# Tuning a minibinder against a bacterial response regulator

The target was a response regulator transcription factor from a Chloroflexota bacterium, possibly just one domain of it.

Target sequence: MGRVKDHHAAVRSRAGPVRVLIVEDVADLRDFYAILLREEGYECACATDGSDALRWLSWDPDVILLDLMMPVMDGYEFYARFRDLPGEHPPVIVVSAVAPRRTELPGVHATLPKPFEFTQLLHRVAAATHAAAAS

Starting minibinder, 93 residues: GLTPLARLEHANFILDLYEAPDGSYVVAVTLRVPEGASSEEKLERIAEDLAEAKLAREGRAVDTDVVEVSLERGRLNEDIATPTFTFTFRRLD

In silico complex, binder last:
């Protein structure tokens, strides 16, 4: 008898490093995040705003780092659209200078206030990939 | 002396870009990290990558084979180290 129903959504079946989508409009800060994460063995893609981030979802990221204050499409609007998509959703870590309203980001994995220590960033990303694997 | 070209300041790092009299670029990267959290070799790689990324965004073509690197160790307190890595790059433009 096979299993009845399993949580397969969080299990990575793809070979290669964990994929982190970085959504940040400030170019130097985007580079900083990518450099930190790549040094830890993550594969990174960078999006400059929420619209760009929506396009990058086809890359199948395992974790999303999301800044809230961006031009064109901000992080709140991105998250709302992201949550409405069918299927499984990778965990989202919000990075923000201002504490977000809880009602606007239901189900976000964690919030990391700016400024932050980059070891805190690495901790949050690692925890998110662990949580995704467990669910 | 060194001619300042750019400065990038973040809570976790400061980057200063200079032009040297011989036309090379000098980039000083100061990191703010928990004491002992990462090896100096790892911190140097992060600092060099930051320097190269900034040079690229400034449109400054360089030979990525660094001519010279130095480390000045520092601290804010017992918990936070502030190493400064200074890189010299030969310009290609």
């Amino acid at each position: 008898m096979g299993r009845v129903k399993d949580h397969h959504a969080a299990v990575r079946s793809r070979a290669g490093p964990v994929r982190v989508l970085i959504v940040e409009d400030v170019a130097d800060l985007r580079d900083f995040y990518a450099i930190l994460l790549r040094e830890e063995g993550y594969e990174c893609a960078c999006a400059t705003d929420g619209s760009d981030a929506l396009r990058w979802l086809s890359w199948d990221p395992d974790v999303i780092l999301l800044d809230l204050m961006m031009p064109v499409m901000d992080g709140y609007e991105f998250y709302a659209r992201f949550r409405d998509l069918p299927g499984e959703h990778p965990p989202v870590i919000v990075v923000s200078a201002v504490a977000p309203r809880r009602t606007e980001l239901p189900g976000v994995h964690a919030t990391l206030p700016k400024p932050f220590e980059f070891t805190q960033l690495l901790h949050r990303v690692a925890a998110a990939t662990h949580a995704a694997a467990a669910s | 002396g060194l001619t300042p070209l750019a400065r990038l300041e973040h809570a976790n790092f400061i980057l200063d870009l200079y032009e040297a009299p011989d036309g090379s670029y000098v980039v000083a990267v100061t990191l703010r990290v928990p004491e002992g959290a990462s090896s100096e070799e790892k911190l140097e790689r992060i600092a060099e990558d930051l320097a190269e990324a900034k040079l690229a965004r400034e449109g400054r073509a360089v030979d990525t084979d660094v001519v010279e690197v130095s480390l000045e160790r520092g601290r804010l307190n017992e918990d936070i180290a502030t190493p400064t890595f200074t890189f010299t790059f030969r310009r290609l433009d």

The site combined an acidic helical face (target D28, D31, E39 and E40) with a hydrophobic patch (target L29, F32, I35 and F118). The binder laid a helix along the acids and brought its strands and a loop against the patch. Every structure and change in binding described here was predicted by computation, not measured.

## Candidate 1

The first substitution was R to E at position 45, where the binder's helix formed a salt bridge with target E39. Edited this way, the binder was predicted to bind far less strongly. The new glutamate faced the same acid, probably turning attraction into repulsion, and the starting design remained the current lead.

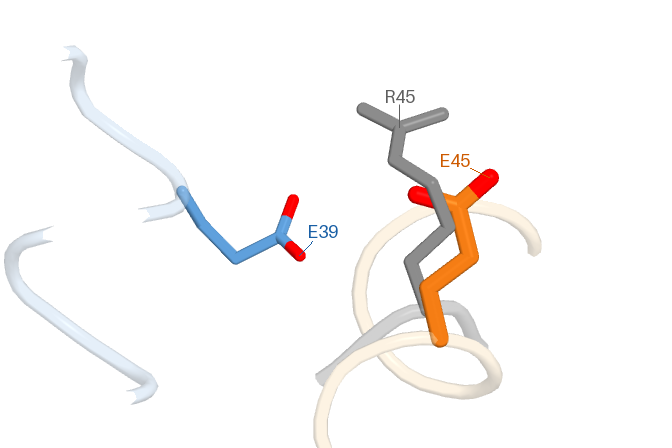
R to E at position 45 beside target E39, with the old side chain gray, the new one orange and the target blue. These views use one predicted model apiece and draw its polar contacts as dashes; the discussion ignores those that don't recur across predictions.

## Candidate 2

This candidate combined L to V at strand position 31 with S to M at loop position 38. Neither original residue touched the target consistently. Predicted affinity exceeded that of the starting design, making this the current lead. Both new side chains met target F118, suggesting better burial of its ring, though their contributions could not be separated.

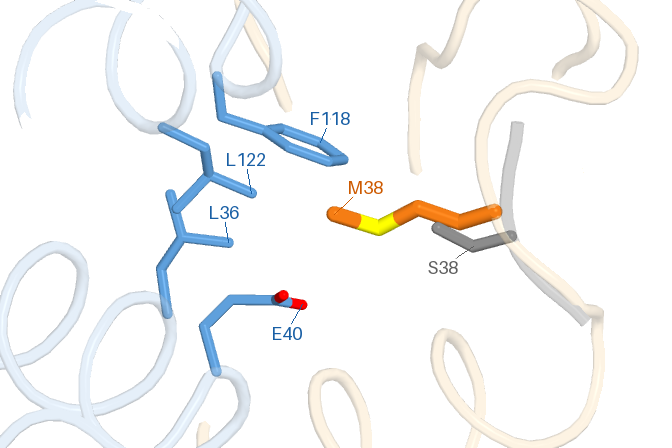
S to M at position 38, with target L36, E40, F118 and L122.

## Candidate 3

H to R at position 10 replaced a strand residue resting on target F32. In a word, the prediction was neutral, and the lead stood. Arginine touched target L29 and paired with target D28, but binder K54 lost its own bridge to that acid, perhaps cancelling the gain.

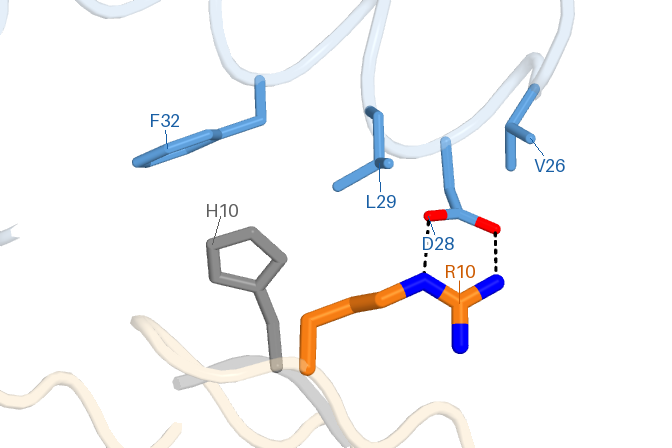
H to R at position 10, with target D28, L29 and F32.

## Candidate 4

N to L at position 12 came with V to S at position 31. The loop asparagine had touched target F32 and F118, and the valine target F118. The pair was predicted to reduce affinity sharply and was dropped. Leucine kept its predecessor's neighbors and added target E117, while serine lost hold of the ring. Either could have been responsible.

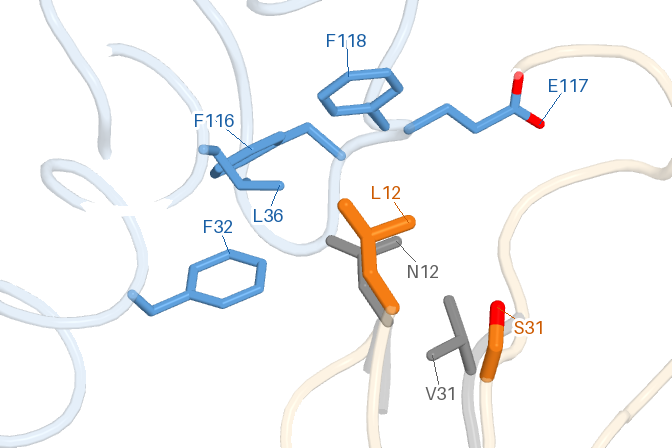
N to L at position 12 and V to S at position 31, with target F32, E117 and F118.

## Candidate 5

Next came V to T at position 31, against target F118, and A to V at helix position 53, against target D31. The modelled binder probably held much less tightly and was set aside. Threonine lost the aromatic contact, while the new valine also reached target I35. Polarity at 31 or crowding at 53 might explain the drop.

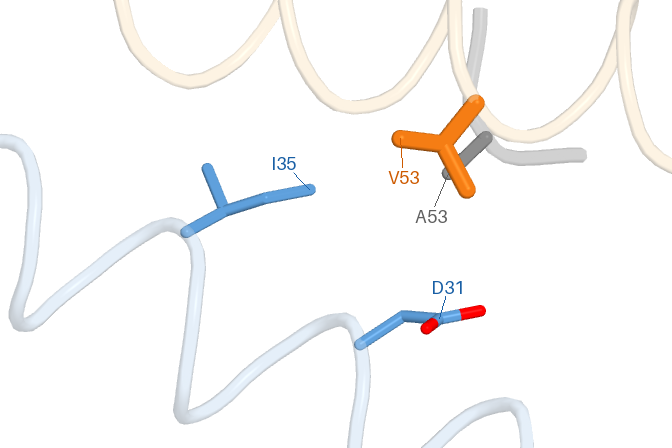
A to V at position 53, with target D31 and I35.

## Candidate 6

K to F at position 42 changed a helix lysine that lay against target E39 and paired with target E40. This yielded a binder expected to grip far less firmly, so lysine stayed. Phenylalanine touched both acids and target L36, but packing apparently could not replace the salt bridge.

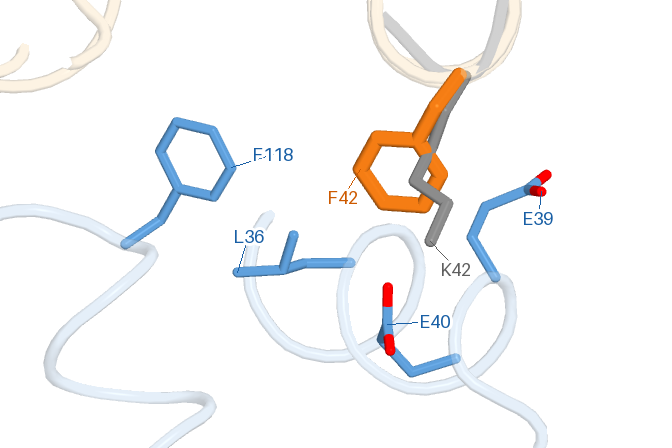
K to F at position 42, with target L36, E39 and E40.

## Candidate 7

A to M at position 11 accompanied F to N at position 13. The loop alanine had grazed target P115, and the strand phenylalanine had rested on target F32. The binder was predicted to bind about as strongly, and neither change was kept. Methionine spread across target L29, F32 and K114 through F116, while asparagine met target F118. Gains at 11 may have offset the missing ring.

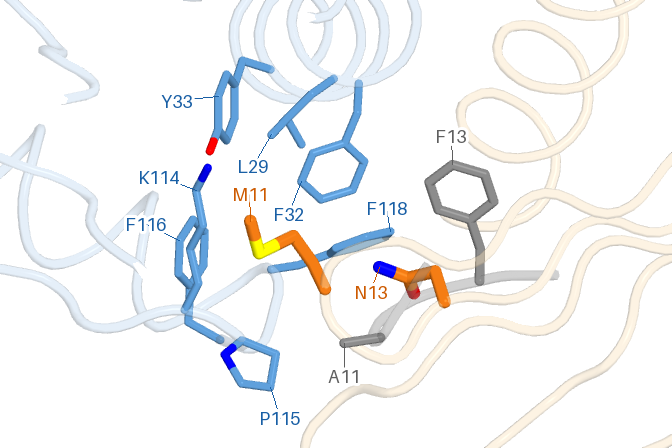
A to M at position 11 and F to N at position 13, with target L29, F32, P115 and F118.

## Candidate 8

R to Y at position 45 and R to M at position 57 replaced helix arginines paired with target E39 and D31, respectively. Computed affinity trailed far behind the current lead, which stood. No reliable bound arrangement emerged, so lost charge pairing was only a plausible explanation.

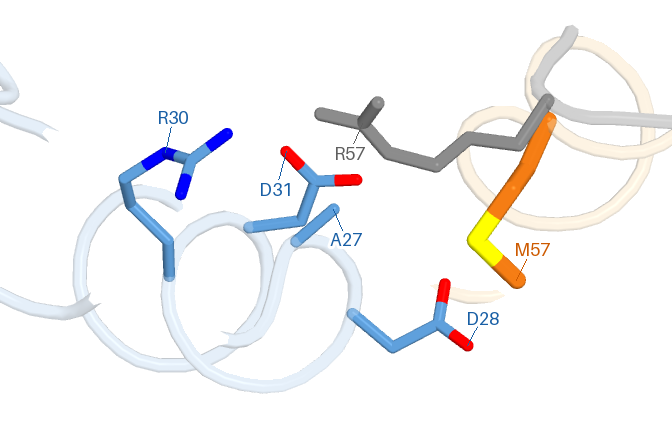
R to M at position 57, overlaid on the lead's pose, with target A27, D28, R30 and D31.

## Candidate 9

Here M to F at position 38, against target F118, joined R to Y at position 45, the partner of target E39. The short verdict on predicted binding was much worse, and both were discarded. Phenylalanine added target L122, but tyrosine only brushed the acid. The missing salt bridge was the likelier cause, consistent with candidate 1.

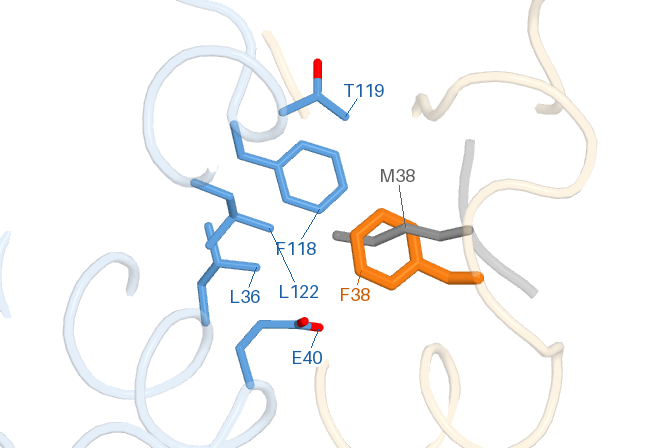
M to F at position 38, with target F118, T119 and L122.

## Candidate 10

H to L at position 10 again replaced the histidine on target F32. It was predicted to enhance affinity and became the current lead. Leucine settled against target L29, where a nonpolar side chain plausibly fitted better than histidine or arginine.

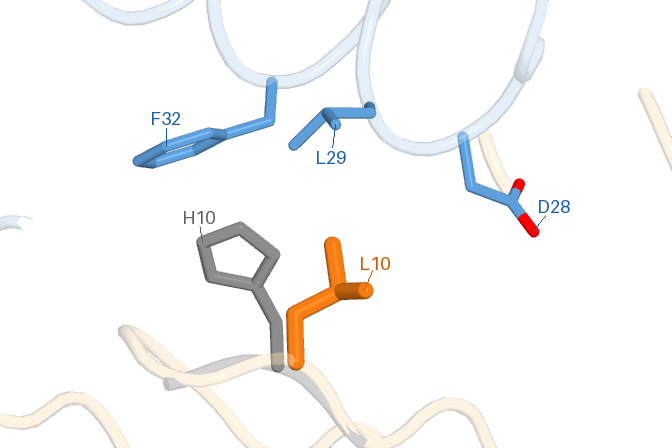
H to L at position 10, with target D28, L29 and F32.

## Candidate 11

R to E at position 90 reversed the charge of a loop residue with no lasting target contact. Modelled binding stayed about as tight, and the lead was unchanged. Glutamate made no lasting contact either, presumably lying too far away to matter.

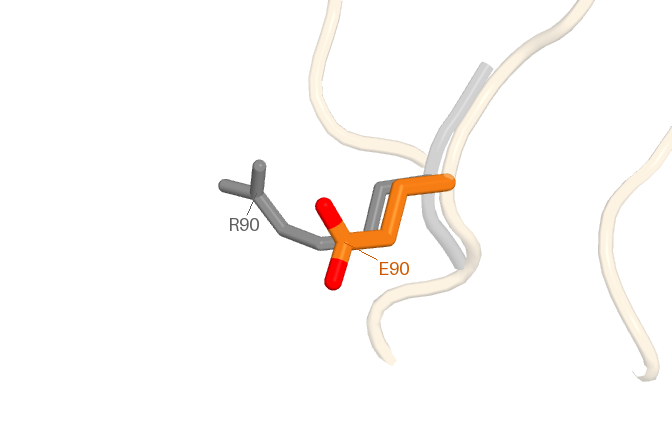
R to E at position 90, with no target residue close enough to show.

## Candidate 12

P to K at strand position 34 came with R to Y at position 57. Proline had touched target E117, while arginine had touched target A27 and paired with target D31. The predicted grip was far weaker, and neither was retained. The complex could not be modelled with confidence, though losing the bridge or proline's rigidity might have contributed.

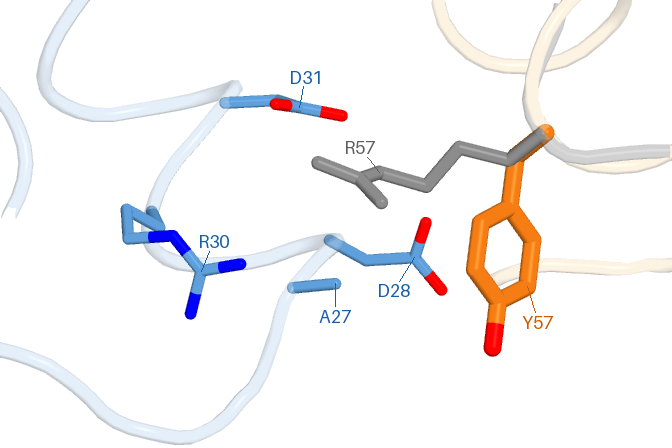
R to Y at position 57, overlaid on the lead's pose, with target A27, D28, R30 and D31.

## Candidate 13

This candidate made L to D at strand position 8 and N to F at position 12. Leucine had touched target D28; asparagine had touched target F32 and F118 and hydrogen-bonded to the backbone of target F116. The binder was expected to bind far less strongly and was dropped. Phenylalanine packed broadly, but aspartate faced target D28, which lost its bridge to binder K54. Repulsion may have outweighed the added packing.

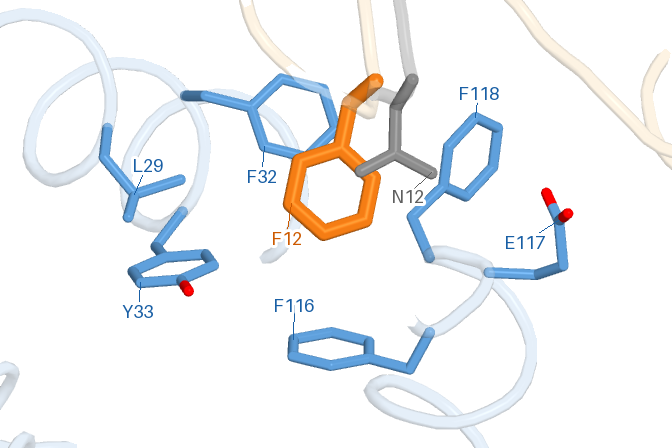
N to F at position 12, with target L29, F32, F116, E117 and F118.

## Candidate 14

P to T at position 83 altered a loop residue outside the interface. Computed affinity roughly equalled that of the current lead, which stayed. Threonine also stayed clear of the target. Contacts shifted elsewhere without evident cost, including loss of binder N12's hydrogen bond and binder V31's contact with target F118.

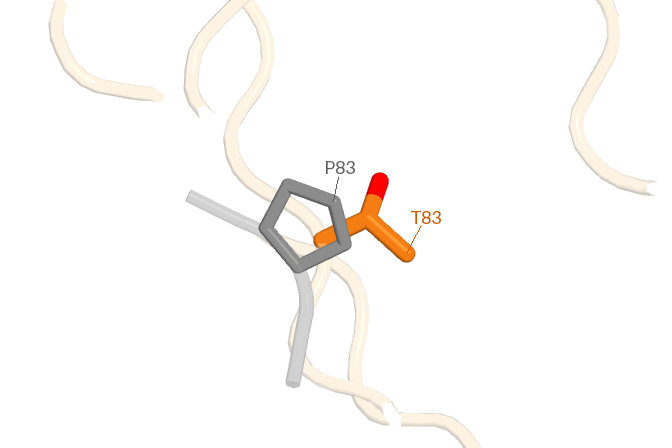
P to T at position 83, with no target residue close enough to show.

## Candidate 15

L to V at position 8, against target D28, was paired with K to M at position 42, the partner of target E40. In a word, predicted binding was worse, so neither advanced. Valine kept its contact, while methionine touched only target E39. As in candidate 6, the lost positive charge was the likely cost.

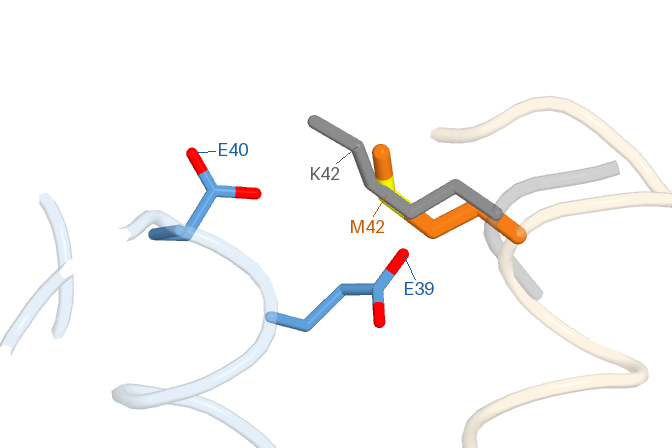
K to M at position 42, with target E39 and E40.

## Candidate 16

I to N at position 46 replaced a helix residue nestled against target I35 and E39. It was predicted to reduce affinity greatly, and isoleucine stayed. The binder's placement became uncertain, perhaps because a polar amide could not serve as a hydrophobic anchor.

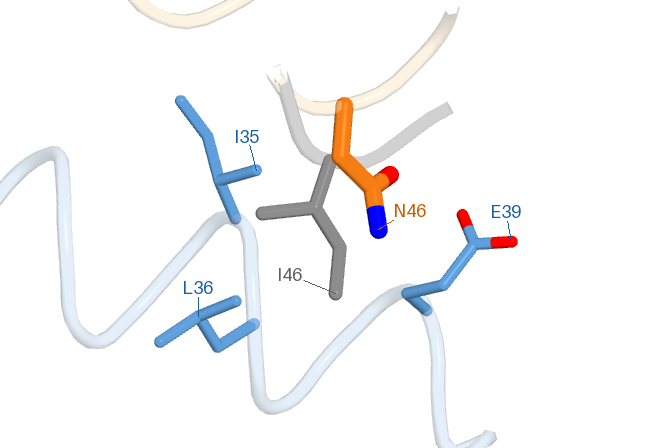
I to N at position 46, with target I35, L36 and E39.

## Candidate 17

N to D at position 12 changed the asparagine beside target F32, F116 and F118, while Y to F at position 25 changed a strand residue off the interface. The modelled binder probably held more tightly, and it became the current lead. Aspartate touched target E117 and F118 without the old hydrogen bond, and phenylalanine stayed off the target. Binder L10 and A11 gained contacts, hinting that the loop had resettled, but neither substitution could be credited alone.

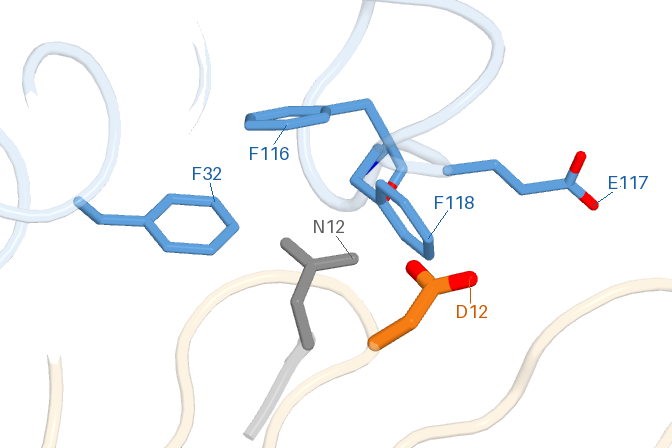
N to D at position 12, with target F32, F116, E117 and F118.

## Candidate 18

R to K at strand position 32, which skimmed target F118, came with K to E at helix position 54, which paired with target D28. The result was predicted to grip less firmly and was not kept. The new lysine still skimmed the ring, but glutamate disengaged, pointing to the lost salt bridge.

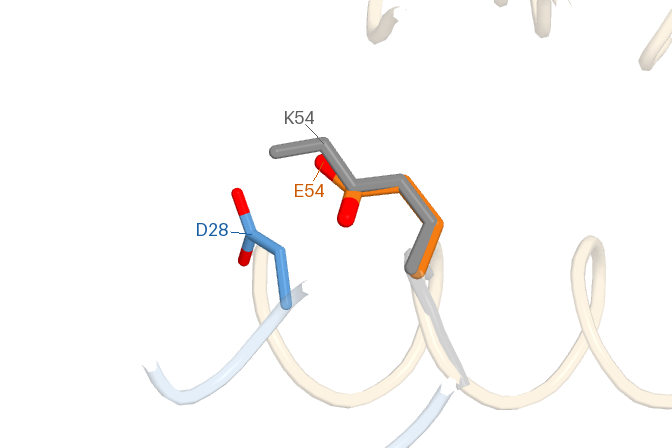
K to E at position 54, with target D28.

## What the predictions favored

Candidate 17 was the best overall, with far better predicted binding than the start and a confidently modelled interface. It carried H to L at position 10, N to D at 12, Y to F at 25, L to V at 31 and S to M at 38.

Final sequence: GLTPLARLELADFILDLYEAPDGSFVVAVTVRVPEGAMSEEKLERIAEDLAEAKLAREGRAVDTDVVEVSLERGRLNEDIATPTFTFTFRRLD

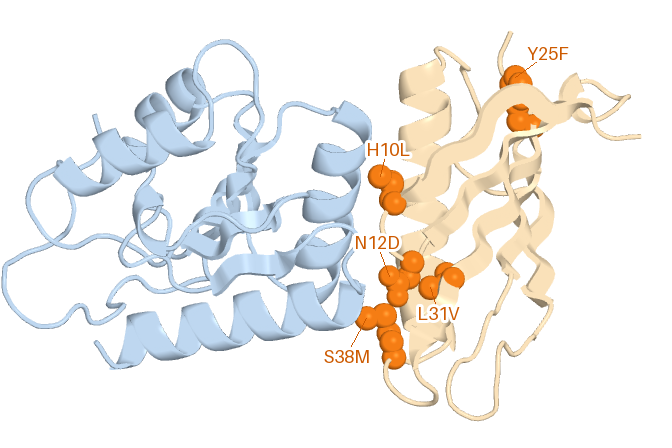
The final complex, with the target pale blue, the binder pale orange and the changed side chains as orange spheres.

The predictions favored positive charges along the binder's helix, with K42, R45, K54 and R57 facing target E40, E39, D28 and D31, respectively. Every candidate that removed one fared worse, although only positions 42 and 45 were tested alone.

They also favored nonpolar side chains over the hydrophobic patch: binder I46 on target I35, binder L10 on target L29, and binder V31 and M38, introduced together, on target F118. Small polar residues appeared to suit binder position 12, though larger ones were tried only alongside other changes.

The changes to avoid were new acids facing target D28 or E39, polar residues at binder position 46 and probably 31, and trading a salt bridge for extra hydrophobic contact.